A helical minibinder against a DUF2487 domain-containing protein

The binder covered a surface of a Planococcaceae DUF2487 domain-containing protein that ran from an acidic loop, across a tryptophan-bearing strand and a largely nonpolar loop, to the side of a helix. All structures and effects on binding came from computational prediction, and none was measured.

Target sequence: MFYTGRDSAQFLAQTDYIDTAIVPLIPVQLTKETMQNGASQADYILSLANALENQFKGRVVAFPSFSYVFGQSKEQLLLDWKTAFAASPFKHILFLTGDAEWNQLDPSVFWTATIPLDSMEPKMRGKILEDQVRQLIPRIAETWNSQS

Starting binder, 63 residues: QSLAAKIEETKEQFKLLLRFIEAMLNDDDGDDDDFEYLIKMAKSKKKEYIELMKELKKEKKKQ

The binder's first helix ran from target Ala100 and Trp111 past Ile115 to Ile128 and Asp131. An acidic loop led into its second helix, which lay against target Pro116 and Met120. Each trial made swaps in the parent sequence, meaning the best design up to that point, and was compared with it.

Trial 1 combined Q13H and F20Y and was classed as strongly affinity-reducing in the prediction. In the first helix, binder Gln13 had hydrogen-bonded to the backbone of target Thr114, and Phe20 had rested against target Met124, Ile128 and Asp131. The variant could not be placed reliably on the target, leaving no new contacts to interpret. Both swaps were dropped.

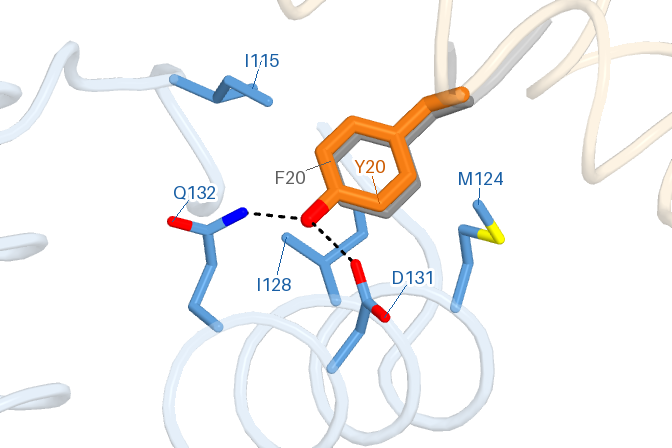
F20Y near target Ile115, Met124, Ile128, Asp131 and Gln132, with the old side chain gray, the new one orange and target residues blue. The close-ups each come from a single predicted structure, whose polar contacts are dashed; some don't hold up in repeat predictions, and the text doesn't count them.

Bearing E12H and Q13E in trial 2, the binder was predicted to bind with about the same strength. His12 lay against target Trp111, as Glu12 had. Glu13 gave up the bond to the target's Thr114 backbone but hydrogen-bonded to target Gln41 and touched Ala113 and Thr114. One polar contact may have offset the other, and the parent sequence stayed.

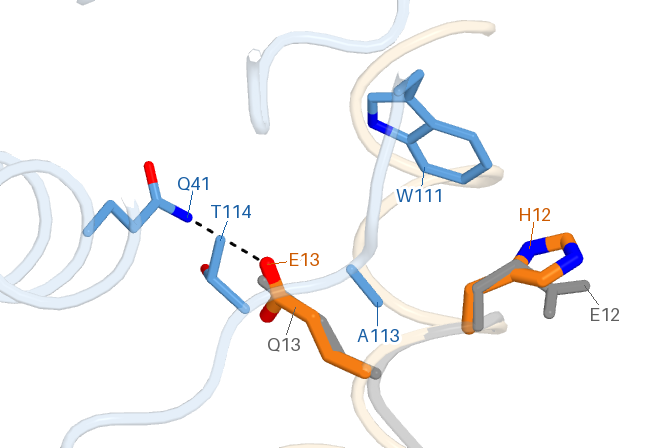
Q13E and E12H with target Gln41, Trp111, Ala113 and Thr114.

Carrying F20Y alone in trial 3, the binder improved in predicted binding. The ring kept its contacts with target Ile128 and Asp131, traded Met124 for Ile115, and now hydrogen-bonded to Asp131 and Gln132. Tyrosine probably suited this boundary between nonpolar and polar surface because it added a hydroxyl while keeping the ring. This variant became the parent sequence. The result also implicated Q13H, alone or in combination, in the loss in trial 1.

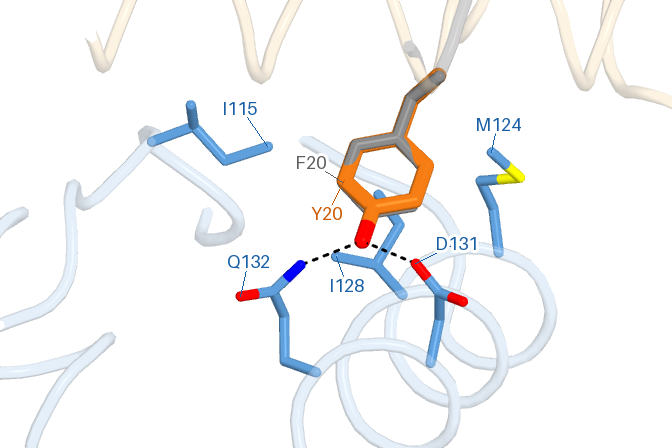
F20Y with target Ile115, Met124, Ile128, Asp131 and Gln132.

In trial 4, modeling suggested that the binder retained its affinity upon D27S. Asp27, in the binder's loop, had formed a salt bridge with target Lys127, whereas the neutral Ser27 made no lasting contact. Binder Asp29 took over the bridge, which may explain why removing the charge cost so little. The swap was not kept.

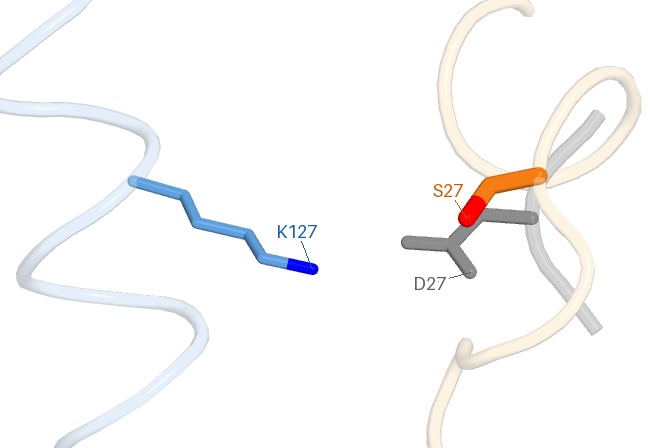
D27S near target Lys127.

In trial 5, E9K with D34R produced far looser predicted binding than the parent sequence. Binder Glu9 had touched target Ala100 and hydrogen-bonded to its backbone, despite lying near the like-charged Asp99. Asp34, in the second helix, had sat against target Met120, Glu121 and Met124 and bonded to the Glu121 backbone. The variant had no dependable binding mode. Positive charges might seem attractive beside acidic target residues, but lysine and arginine side chains cannot accept hydrogen bonds as carboxylates do. Either swap or both could have been responsible, and both were dropped.

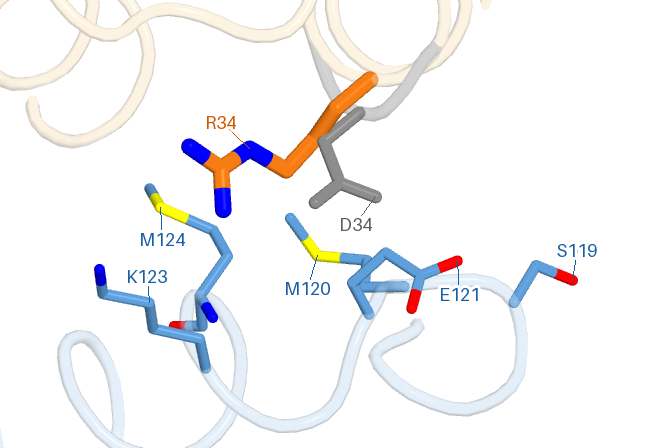
D34R, with the variant laid onto the earlier design's pose, near target Ser119, Met120, Glu121, Lys123 and Met124.

Trial 6 tested D27Y, which was computed to be affinity-neutral. Despite its size, Tyr27 found no stable contact, and binder Asp29 again replaced Asp27 as the partner of target Lys127. The acidic loop appeared to have charge to spare, and the parent sequence stayed.

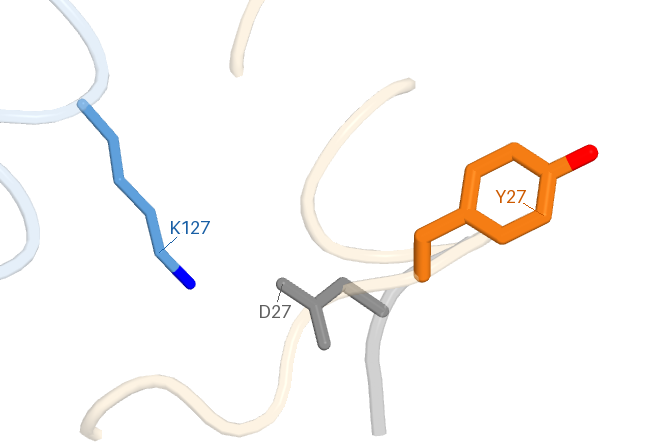
D27Y near target Lys127.

With E8L and Q13L in trial 7, the binder was expected to bind about as strongly as before. Leu8 kept the contacts of Glu8 with target Ala100 and Trp111 but lost its hydrogen bond to Asn103. Leu13 exchanged hydrogen bonding to target Thr114 for nonpolar contact with Ile115 and Pro116. Meanwhile binder Leu16 lost target Ala113, and Leu17 and Tyr20 lost Ile115, so the packing seemed to have been redistributed more than extended. The pair was not kept.

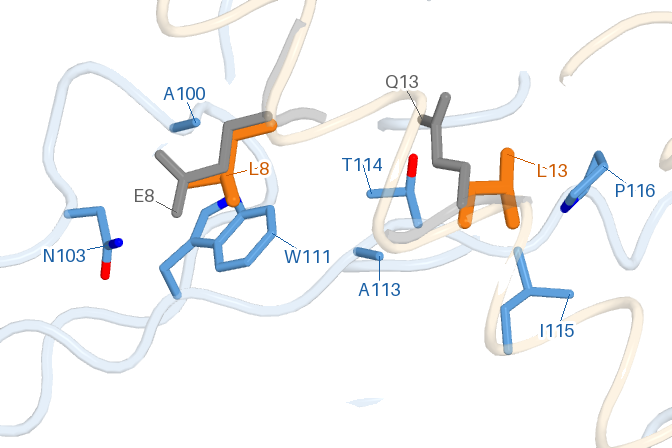
Q13L and E8L with target Ala100, Asn103, Trp111, Ala113, Thr114, Ile115 and Pro116.

Carrying Y20Q in trial 8, the binder was impaired in predicted binding. Gln20 still touched target Ile128 and hydrogen-bonded to Asp131, but lacked the tyrosine's contact with Ile115 and its bond to Gln132. Binder Leu16 gained contact with target Gln132, while Gln13 lost a bond to Thr114, Asp34 lost Met120 and Tyr37 lost Pro116. A polar tip without the ring was apparently not enough to seat both helices as before. Tyr20 stayed.

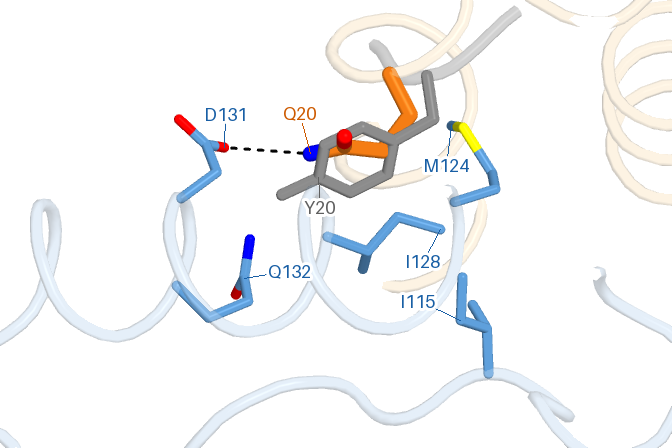
Y20Q with target Ile115, Met124, Ile128, Asp131 and Gln132.

Upon E8H in trial 9, the modeled affinity was essentially retained. His8 still met target Trp111, but without the glutamate's Ala100 contact or Asn103 hydrogen bond. Those interactions appeared to add little, and the swap was set aside.

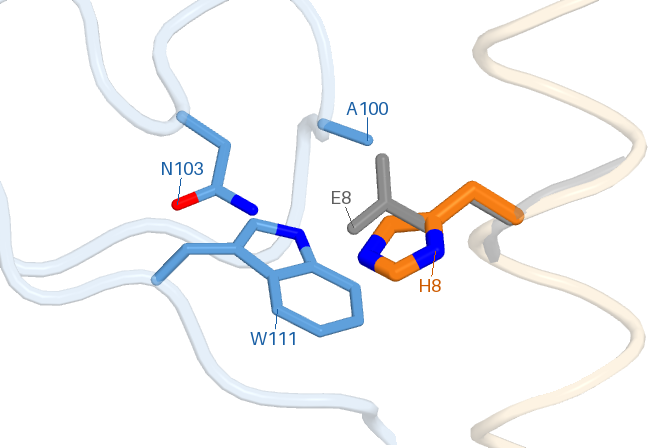
E8H with target Ala100, Asn103 and Trp111.

In trial 10, E12Q with D31E gave predicted binding equivalent to that of the parent sequence. Gln12 stayed against target Trp111, suggesting that this contact needed no charge. In the binder's loop, Asp31 had touched the like-charged target Glu121, while Glu31 made no persistent contact. Binder Glu8 also lost target Ala100. Any relief of repulsion brought no net benefit, and neither swap was kept.

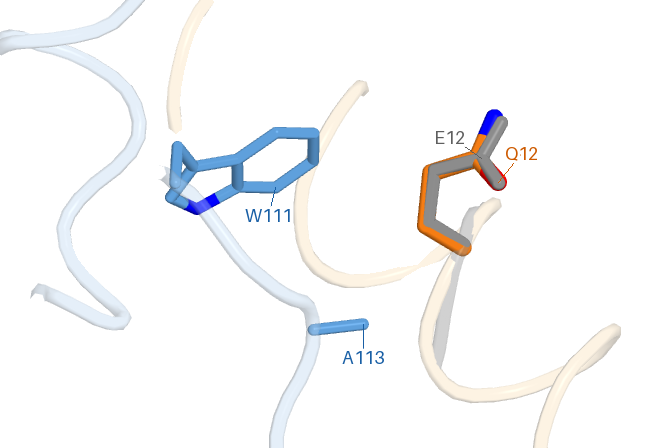
E12Q near target Trp111 and Ala113.

Trial 11 tested L16F, which the prediction classed as strongly affinity-reducing. Leu16, midway along the first helix, had packed against target Ala113 and Ile115. Phe16 kept both and also reached Tyr44, Ile128 and Gln132. However, binder Gln13 lost a hydrogen bond to target Thr114, Arg19 lost its salt bridge to Asp131, and Tyr20 lost Ile115. The new ring may have settled in at its neighbors' expense, so touching more of the target did not help. Leu16 stayed.

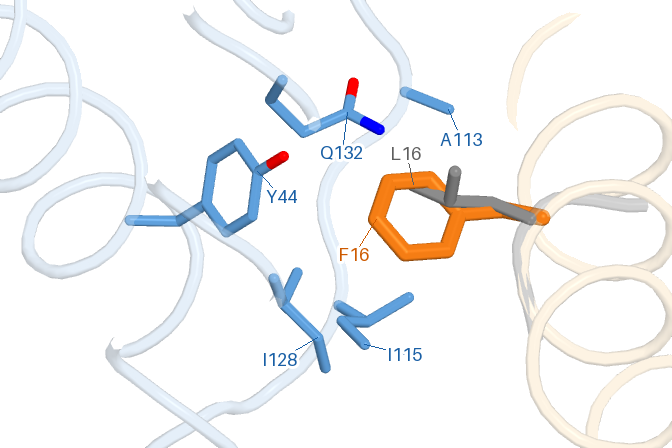
L16F with target Tyr44, Ala113, Ile115, Ile128 and Gln132.

Bearing E8R and L16Y in trial 12, the binder was predicted to bind with unchanged strength. Arg8 kept target Ala100 and Trp111 but not the bond to Asn103. Tyr16 touched target Ile115 and Gln132 and left Ala113, while binder Leu17 lost Ile115. Size alone therefore seemed a poor explanation for trial 11. This ring sat differently and spared the neighboring polar contacts, although E8R might also have compensated. The parent sequence stayed.

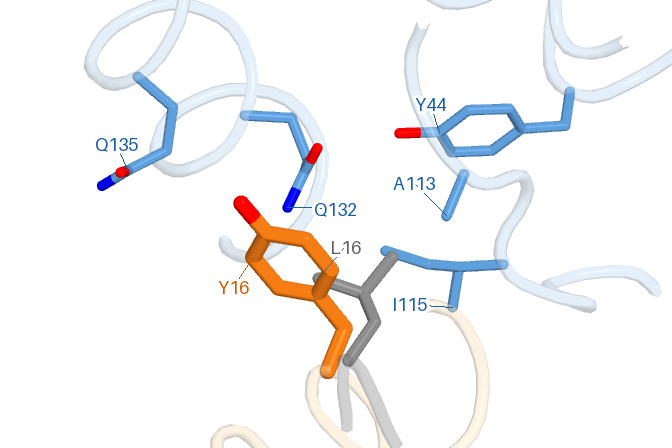
L16Y with target Tyr44, Ala113, Ile115, Gln132 and Gln135.

Carrying E8L and A23M in trial 13, the binder improved in predicted binding. Leu8 again lay on target Ala100 and Trp111, a reasonable setting for a nonpolar side chain, without the Asn103 bond. Ala23, late in the first helix, had made no regular contact, and Met23 only grazed target Met124, Lys127 and Ile128. Binder Gln13 lost one hydrogen bond to target Thr114 but kept the one to its backbone. These modest changes did not clearly explain the gain, and neither swap was tested alone. Both entered the parent sequence.

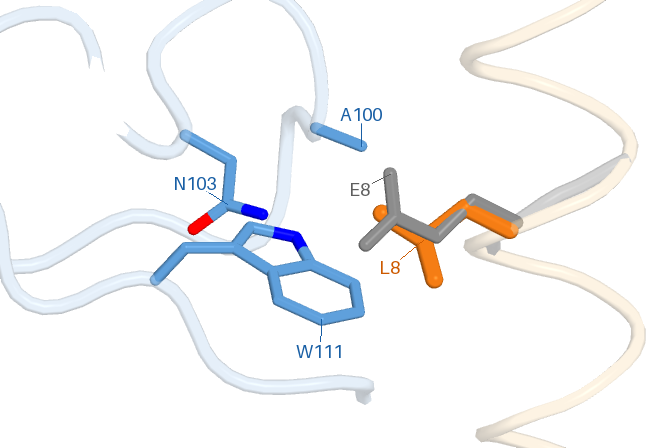
E8L with target Ala100, Asn103 and Trp111.

In trial 14, modeling suggested that affinity was retained upon L16M and M24A. Met16 kept target Ala113 and Ile115 and extended to Tyr44 and Gln132, perhaps helped by its flexibility. Shortening binder Met24 to alanine left only a glancing contact with target Met124, against which binder Asp34 now packed. Gains and losses may have balanced, and the pair was not kept.

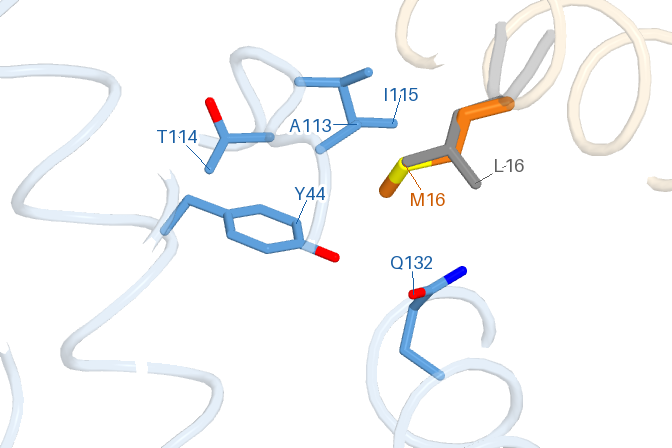
L16M with target Tyr44, Ala113, Thr114, Ile115 and Gln132.

In trial 15, L16M with M53S produced predicted binding comparable to that of the parent sequence. Met16 again added target Tyr44 and Gln132 to the leucine's contacts. Position 53, in the binder's second helix, had no sustained target contact as either methionine or serine. The longer reach at position 16 thus showed no benefit even with Met24 intact, and the parent sequence stayed.

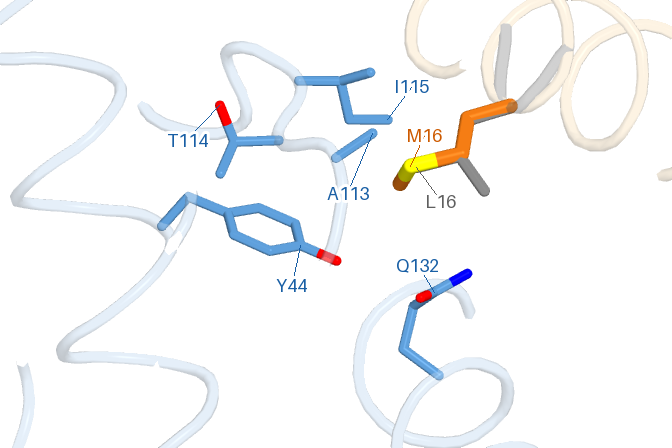
L16M among target Tyr44, Ala113, Thr114, Ile115 and Gln132.

Trial 16 tested R19L, which was modeled as affinity-neutral. Binder Arg19 had formed a salt bridge with target Asp131, whereas Leu19 merely brushed Asp131 and Gln135. The bridge appeared dispensable, so its loss was unlikely to account by itself for the drop with L16F. Arg19 stayed.

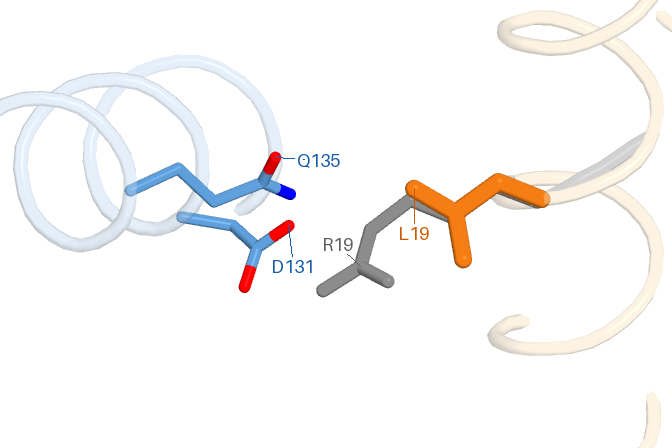
R19L with target Asp131 and Gln135.

Bearing A4K and L16M in trial 17, the binder was expected to bind with much the same strength. Near the start of the first helix, neither Ala4 nor Lys4 engaged the target consistently. Met16 once more touched target Tyr44, Ala113, Ile115 and Gln132, apparently serving as an equivalent of leucine. Neither swap was kept.

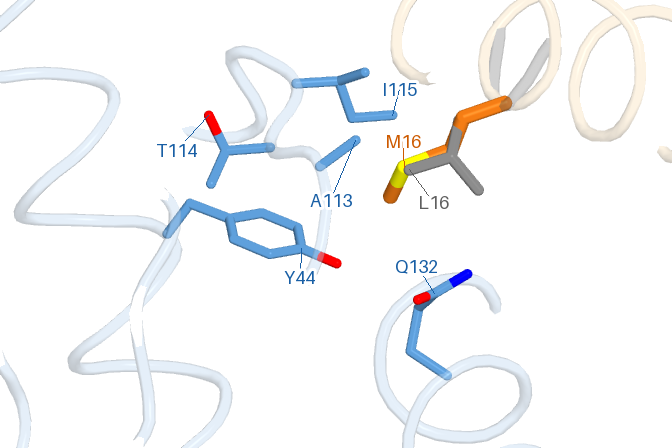
L16M beside target Tyr44, Ala113, Thr114, Ile115 and Gln132.

The best design overall came from trial 13 and carried E8L, F20Y and A23M. It was predicted to bind better than the starting binder, with a confidently modeled interface.

Final binder: QSLAAKILETKEQFKLLLRYIEMMLNDDDGDDDDFEYLIKMAKSKKKEYIELMKELKKEKKKQ

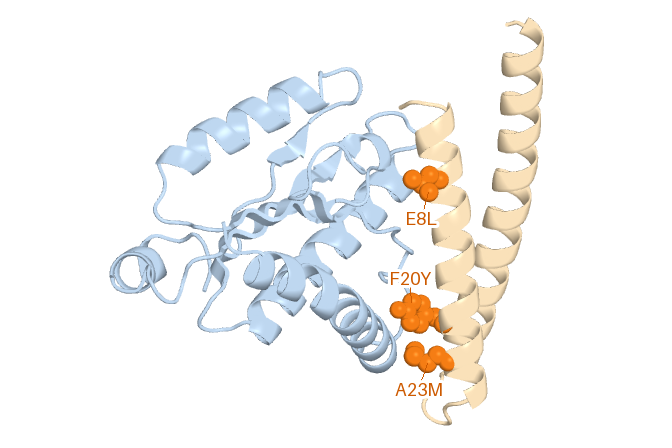
The whole final complex, with the target pale blue, the binder pale orange and the side chains that differ from the start shown as orange spheres.

Taken together, the predictions favored a first helix that laid nonpolar side chains around target Ile115, with polar partners at the edge of that patch. The clearest preference was for tyrosine at binder position 20, with its ring against target Ile115 and Ile128 and hydrogen bonds to Asp131 and Gln132. Phenylalanine and glutamine both did worse there. Position 16 suited leucine or methionine over target Ala113 and Ile115, with binder Leu17 alongside. Leu8 and Met23 were favored as a pair. Binder Asp34, Tyr37, Leu38 and Met41 covered the target loop from Pro116 to Glu121, though the last three were never varied.

Binder positions 8 and 12, beside target Trp111, accepted varied side chains, and the salt bridges from positions 19 and 27 could be given up individually, with Asp29 standing in for Asp27. The predictions argued against phenylalanine at position 16, against histidine at position 13 alongside Tyr20, although glutamate and leucine were tolerated there in paired swaps, and against reversing the charges of Glu9 and Asp34 together.